Biochemist: What surface does this minibinder cover on its target, the cyclophilin TM1367-like domain-containing protein from Candidatus Verstraetearchaeota?

Target: MPSSKESEIPILIEFESAKAEGVLSRILSPRTVESIVGALPFTSRTFLWKEEIYFETPVSAGPEKPRSTVTPGTLAYWPPSRAFCVFFGDSQPYSPVNVVGKLVSPLEAVRRVKRGEWVTVRMKC

Starting binder: QEEDEAAVRRLLRRLRRRDPGAYRARRDSFLRGVEEGADPDDLVFEAMAALYNNLGSIDSDLFRRAQRDAEGYAEFFRRVFERQ

In silico complex, binder last:
């Protein structure tokens, strides 16, 4: 009788100018990650703020184990605008985020992403 | 929409009353950003995020709608802050 849920869920984050792989981790923010997985795939439009790419999700979630500091490569959810966040440098979130995973691809893979690109997040396989 | 701008005005008045220093800092930072030609996306993100950060539970739908019309809301915030 497996619990049957993967603790780590591989995802693709496909921008117009770049494609990146990441992993969501249920251990980090279980409720938030479950909601995100249930909403895959989704398409949105990118914003940039400092060294952070972010975009709206169809997910509504409150704070969950919120963190004020992150490391490069962190994937997170930001409740105020219901945003999926991709941190690709040393920038820190404006306010606490629910950490949901990590990029698997090198950070360089997303540095060329521009404001307003369409992005699709989907489960890998 | 006019209802959304009224809601943001109420949030700004609440911040000004609750923490006048935070309000002035936000106003000054915003107007400086306008002078420096900052992207409306950044101006609106930072203004709305500051309201959420200082006032707590704020309607996420309002934040999202403001972001989708960043040029309109950057102008709205500019008008409000210049009158202060």
């Amino acid at each position: 009788m497996p619990s049957s849920k993967e603790s780590e869920i591989p995802i693709l984050i496909e921008f117009e100018s770049a494609k990146a792989e990441g992993v969501l981790s249920r251990i980090l923010s279980p409720r938030t990650v479950e909601s995100i997985v249930g909403a895959l795939p989704f398409t949105s439009r990118t914003f940039l703020w400092k060294e952070e790419i972010y975009f709206e999700t169809p997910v509504s979630a409150g704070p969950e184990k919120p963190r004020s500091t992150v490391t490069p490569g962190t994937l997170a959810y930001w409740p105020p605008s219901r945003a999926f966040c991709v941190f690709f440098g040393d920038s820190q979130p404006y306010s606490p985020v629910n950490v949901v995973g990590k990029l698997v691809s090198p950070l360089e893979a997303v540095r060329r992403v521009k404001r307003g690109e369409w992005v699709t997040v989907r489960m890998k396989c | 929409q006019e209802e959304d701008e009224a809601a943001v005005r109420r949030l700004l008045r609440r911040l000004r009353r609750r923490d006048p220093g935070a309000y002035r800092a936000r106003r000054d930072s915003f107007l400086r950003g306008v002078e420096e030609g900052a992207d409306p996306d950044d101006l609106v993100f930072e203004a709305m995020a500051a309201l959420y950060n200082n006032l707590g539970s704020i309607d996420s739908d309002l934040f999202r709608r403001a972001q989708r019309d960043a040029e309109g809301y950057a102008e709205f915030f500019r008008r409000v802050f210049e009158r202060q």

Structural biologist: An aromatic patch of target Phe47, Trp49, Tyr54, Trp78 and Tyr94, along with Pro80 and the charged Glu56 and Arg115. The binder meets it mainly with helices 3 and 4. All structures and binding effects here, however believable, are computed rather than measured.

Biochemist: What about Phe45→Trp + Phe63→Met in the binder?

Structural biologist: Phe45 nestles among target Trp49, Tyr54, Trp78 and Tyr94; Phe63 also touches Trp78. The pair is predicted to diminish binding greatly. No reliable pose emerges, perhaps because tryptophan is too bulky or methionine fits poorly. The starting design remains our template, the best so far.

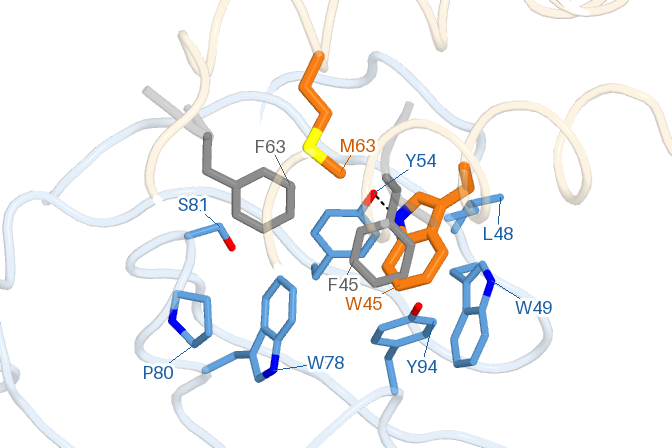
Phe45→Trp + Phe63→Met near target Trp49 and Trp78, with old side chains gray, new ones orange and target residues blue. Throughout, dashed lines are the polar contacts of just the one model drawn; the discussion ignores those that don't recur across predictions.

Biochemist: And Phe45→Pro + Gln67→Glu?

Structural biologist: Phe45 occupies that aromatic cluster, while Gln67 touches target Phe47 and hydrogen-bonds to Tyr54. This is computed to be very unfavorable, leaving the placement uncertain. Proline probably distorts helix 3, and glutamate brings charge to an oily surface.

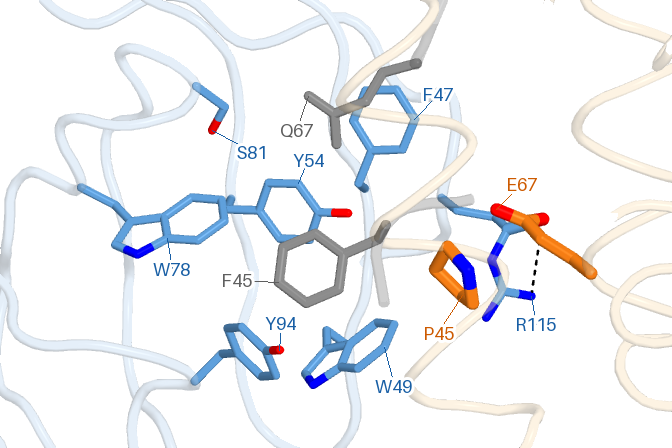
Phe45→Pro + Gln67→Glu near target Phe47, Tyr54 and Trp78.

Biochemist: Arg26→Lys + Asp61→His?

Structural biologist: Arg26, on helix 2, grazes target Tyr94; Asp61, on helix 4, has no lasting target contact. The variant underperforms in silico. Lysine still grazes Tyr94 and histidine finds no partner, so the contacts don't explain it.

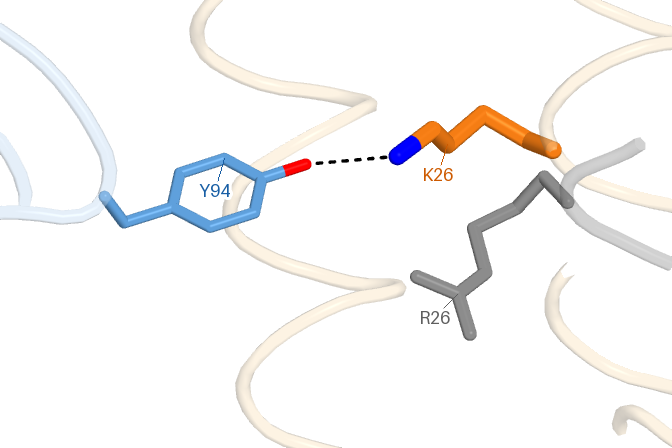
Arg26→Lys near target Tyr94.

Biochemist: How does Phe45→Arg + Phe63→Ser fare?

Structural biologist: Both original rings lean on target Trp78. The variant is predicted to bind far worse, with no dependable pose. Polar replacements presumably cover that hydrophobic surface poorly.

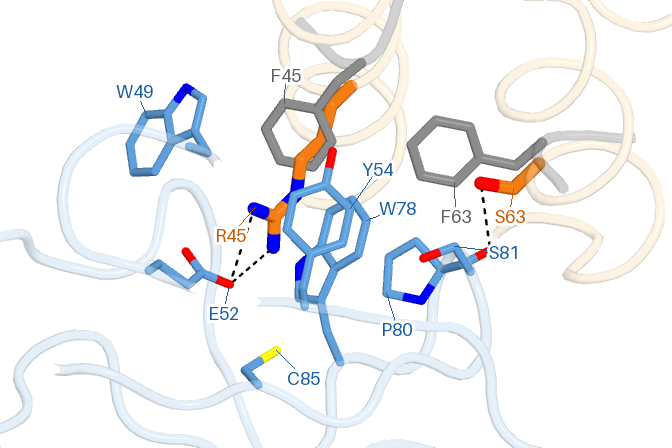
Phe45→Arg + Phe63→Ser near target Trp49, Tyr54 and Trp78.

Biochemist: Phe45→Ser + Gln67→Met?

Structural biologist: This replaces the ring in the cluster and the partner of target Tyr54. It underperforms badly in silico. The arrangement is unresolved; small serine may leave a cavity, though methionine's share is unknown.

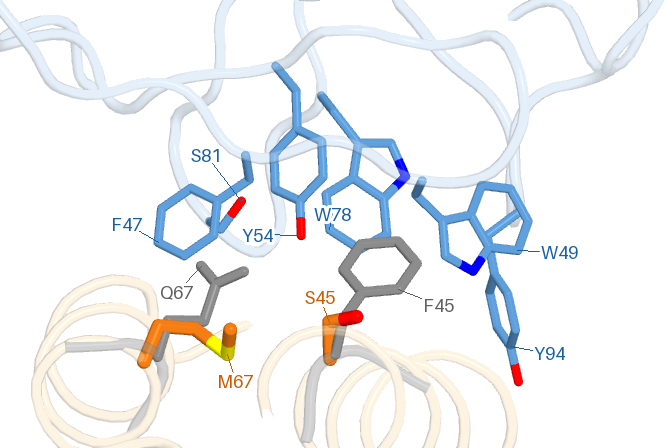
Phe45→Ser + Gln67→Met, overlaid on the earlier pose, near target Phe47, Tyr54 and Trp78.

Biochemist: What happens with Ala50→Ser + Gln67→Leu?

Structural biologist: Ala50 makes a backbone hydrogen bond to target Tyr94, and Gln67 meets Phe47 and Tyr54. The pair is predicted to boost binding and becomes the template. Ser50 keeps the backbone bond; Leu67 loses the Tyr54 bond but stays against Phe47. Leucine may suit that ring better, although neither substitution is isolated.

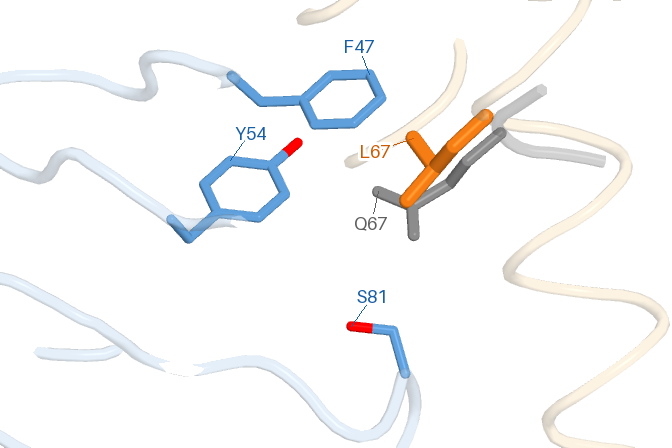
Gln67→Leu near target Phe47 and Tyr54.

Biochemist: Glu46→Asn + Phe63→Tyr?

Structural biologist: Glu46 rests against target Trp49 and hydrogen-bonds to it; Phe63 now touches target Trp78, Pro80 and Ser81. This round is computed to be strongly unfavorable, without a trustworthy pose. Asparagine may fall short of Trp49, or tyrosine's hydroxyl may lack room.

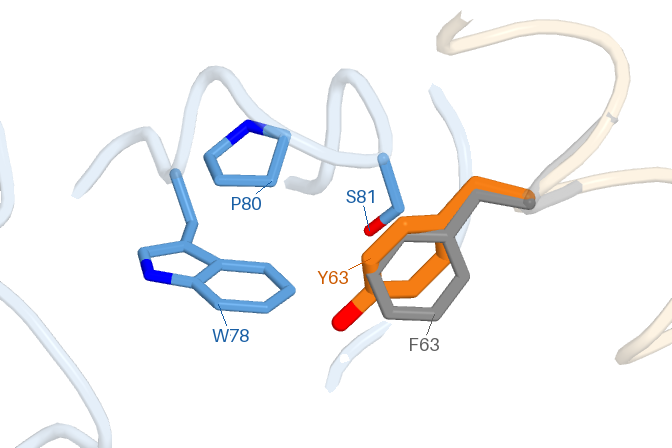
Phe63→Tyr, overlaid on the earlier pose, near target Trp78, Pro80 and Ser81.

Biochemist: And Asp42→Lys + Arg64→Leu?

Structural biologist: Asp42 forms a salt bridge with target Arg115. Arg64 forms one with target Glu56, while touching Ser81 and the like-charged Arg82. Binding is predicted to diminish sharply, and the binder's position becomes unclear. Neither replacement can make those bridges, and lysine probably repels Arg115.

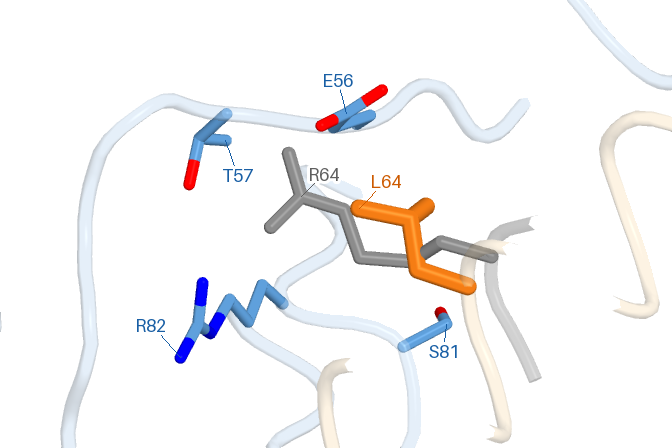
Arg64→Leu near target Glu56 and Arg82.

Biochemist: Arg26→Ala + Arg83→Ala?

Structural biologist: These sit on helices 2 and 5, neither consistently touching the target in this template. The variant outperforms it in silico and is carried forward. The alanines make no steady contacts either, so any benefit is presumably indirect, perhaps through helix stability or reduced positive charge.

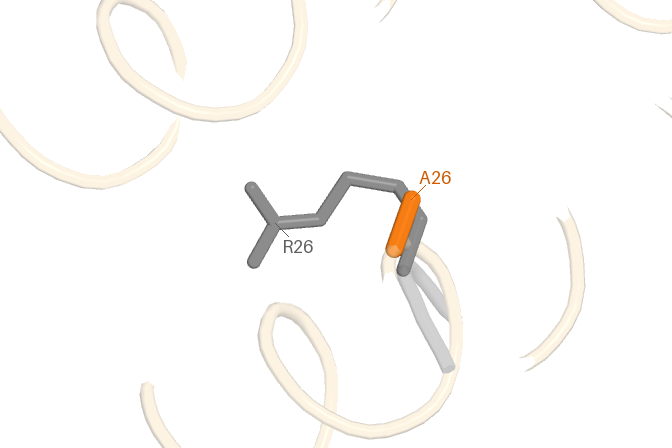
Arg26→Ala, with no target residue near enough to draw.

Biochemist: What about Arg64→Gln + Gly72→Ser?

Structural biologist: Arg64 pairs with target Glu56 beside Arg82; Gly72, on helix 5, is off the interface. This design is predicted to bind much worse. Gln64 loses the salt bridge but touches Glu56 and hydrogen-bonds to the target's Ser81 backbone. Binder Ser60 gains a bond to the target's Pro79 backbone, while binder Asn53 leaves target Tyr94. Serine might disturb the binder's own packing, but these mixed changes don't identify a cause.

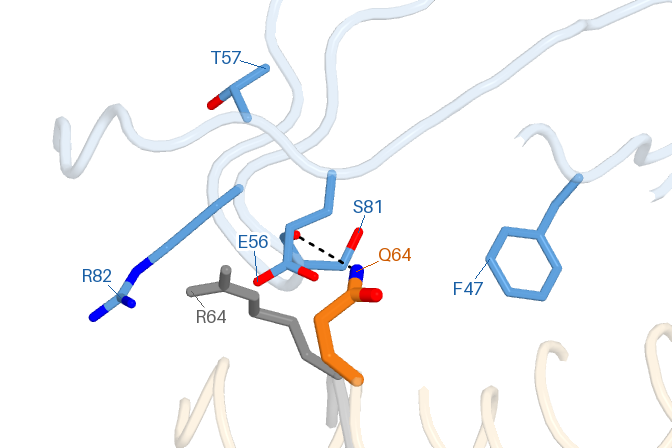
Arg64→Gln near target Glu56, Ser81 and Arg82.

Biochemist: Phe45→Ser + Phe63→Ile?

Structural biologist: The phenylalanines share target Trp78, with Phe63 extending to Pro80 and Ser81. Replacing them is computed to be highly unfavorable. No clear pose results, plausibly because neither newcomer offers a broad, flat face.

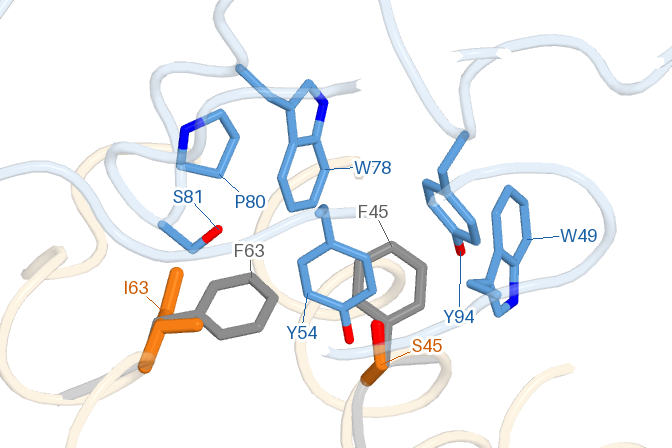
Phe45→Ser + Phe63→Ile, overlaid on the earlier pose, near target Trp49, Trp78 and Pro80.

Biochemist: Phe30→Tyr + Phe45→Arg?

Structural biologist: Phe30, on helix 2, has no stable target contact, whereas Phe45 fills the aromatic cluster. In silico, the variant underperforms by a wide margin and cannot be placed reliably. Burying arginine's charge is a likely cost.

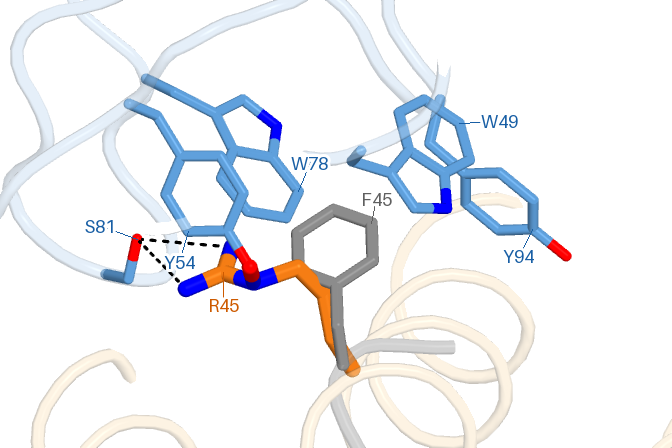
Phe45→Arg near target Trp49, Tyr54, Trp78 and Tyr94.

Biochemist: How about Asp41→Lys + Asp42→Leu?

Structural biologist: Both helix 3 aspartates pair with target Arg115, and Asp41 also touches Phe47. The substitutions are predicted to diminish binding severely. The pose is uncertain, but turning an acidic patch positive probably replaces attraction with repulsion.

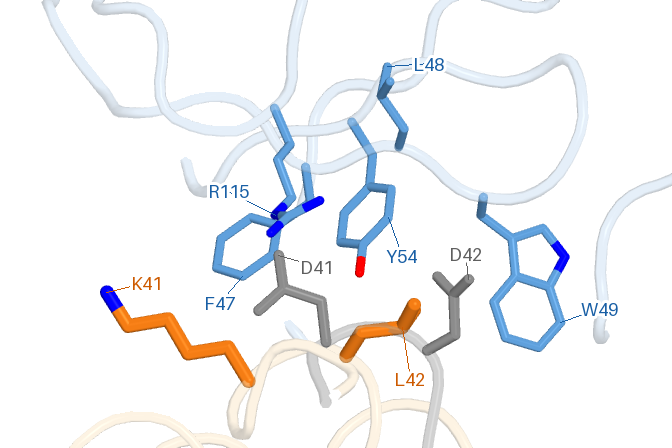
Asp41→Lys + Asp42→Leu near target Phe47, Trp49 and Arg115.

Biochemist: Asp41→Pro + Leu67→Gln?

Structural biologist: Both old residues touch target Phe47, and Asp41 bridges to Arg115. The result is computed to be very unfavorable. Pro41 merely rests against Arg115, while Gln67 keeps Phe47 and recovers the Tyr54 hydrogen bond. Binder Asp39 loses its packing against Arg115, and Asn53 against Tyr94, which binder Glu46 now touches. The recovered bond apparently cannot offset the losses.

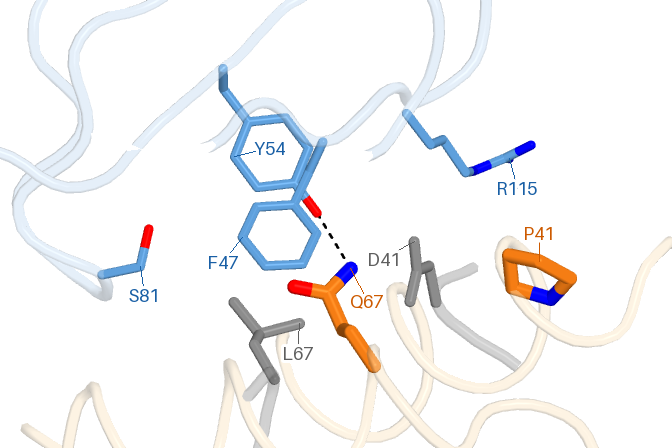
Asp41→Pro + Leu67→Gln near target Phe47, Tyr54 and Arg115.

Biochemist: And Asn53→Phe + Ser60→Asp?

Structural biologist: Asn53 lies against target Tyr94, and Ser60 touches and hydrogen-bonds to target Arg82. The variant is predicted to bind far worse, with no convincing pose. Both replacements look complementary on paper, but may be too large for these sites.

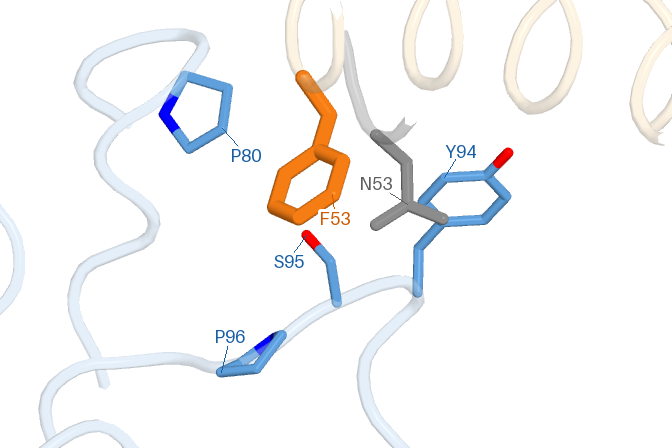
Asn53→Phe near target Pro80 and Tyr94.

Biochemist: Met48→Phe + Arg64→Gln?

Structural biologist: Met48, on helix 3, has no persistent target contact; Arg64 bridges to target Glu56 beside Arg82. This pair is computed to be favorable and joins the template. Gln64 again touches Glu56 and bonds to the Ser81 backbone. Binder Ile58 gains contact with target Pro80, binder Ser60 bonds to the Pro79 backbone, and binder Ser50 loses its Tyr94 bond. Since Arg64→Gln also appears in the unfavorable round with Gly72→Ser, the accompanying substitution seems decisive. Phe48 stays off the target and may improve internal packing.

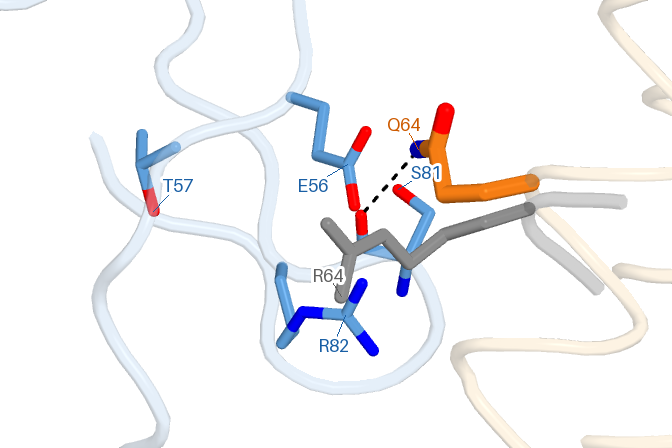
Arg64→Gln beside target Glu56, Ser81 and Arg82.

Biochemist: Asp41→Ile + Asp42→Tyr?

Structural biologist: The aspartates touch target Phe47 and Trp49 respectively, and both pair with Arg115. This variant underperforms heavily in silico and finds no well-defined position. Extra hydrophobic surface seems a poor exchange for the salt bridges.

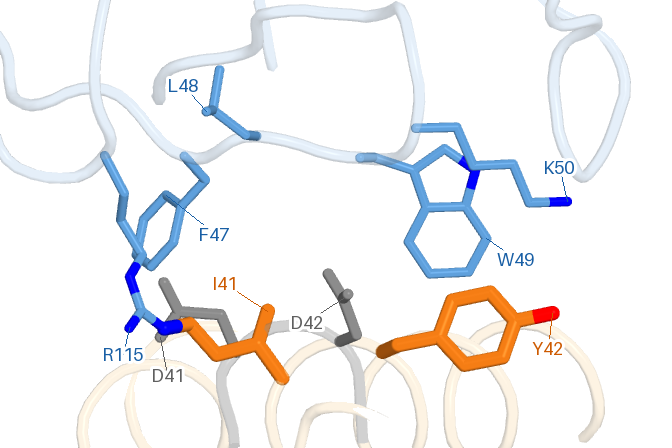
Asp41→Ile + Asp42→Tyr near target Phe47, Trp49 and Arg115.

Biochemist: Which design is best overall?

Structural biologist: The one carrying Arg26→Ala + Met48→Phe + Ala50→Ser + Arg64→Gln + Gln67→Leu + Arg83→Ala. It is predicted to bind far better than the start, with a confidently modelled interface.

Its sequence: QEEDEAAVRRLLRRLRRRDPGAYRAARDSFLRGVEEGADPDDLVFEAFASLYNNLGSIDSDLFQRALRDAEGYAEFFRRVFEAQ

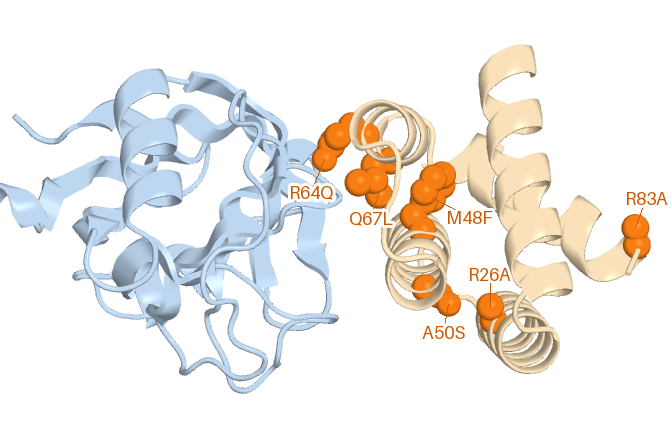
The final complex, with the target pale blue, the binder pale orange and side chains that differ from the start as orange spheres.

Biochemist: So what does this target want from a binder?

Structural biologist: The predictions favor phenylalanines at binder positions 45 and 63 around target Trp78, and aspartates at 39, 41 and 42 facing target Arg115. The favored design also sets Leu67 against target Phe47, Glu46 against Trp49, Asn53 against Tyr94 and a small Ser60 beside the Pro79–Pro80 loop. Position 64 can be a neutral glutamine, at least alongside Phe48, while binder Arg68 keeps a salt bridge to target Glu56.

They disfavor replacing either central phenylalanine, even with another aromatic, or putting positive or hydrophobic residues in place of the acids at 41 and 42. Positions off the interface also deserve attention. Because every substitution comes paired, preferences at single positions remain inferences.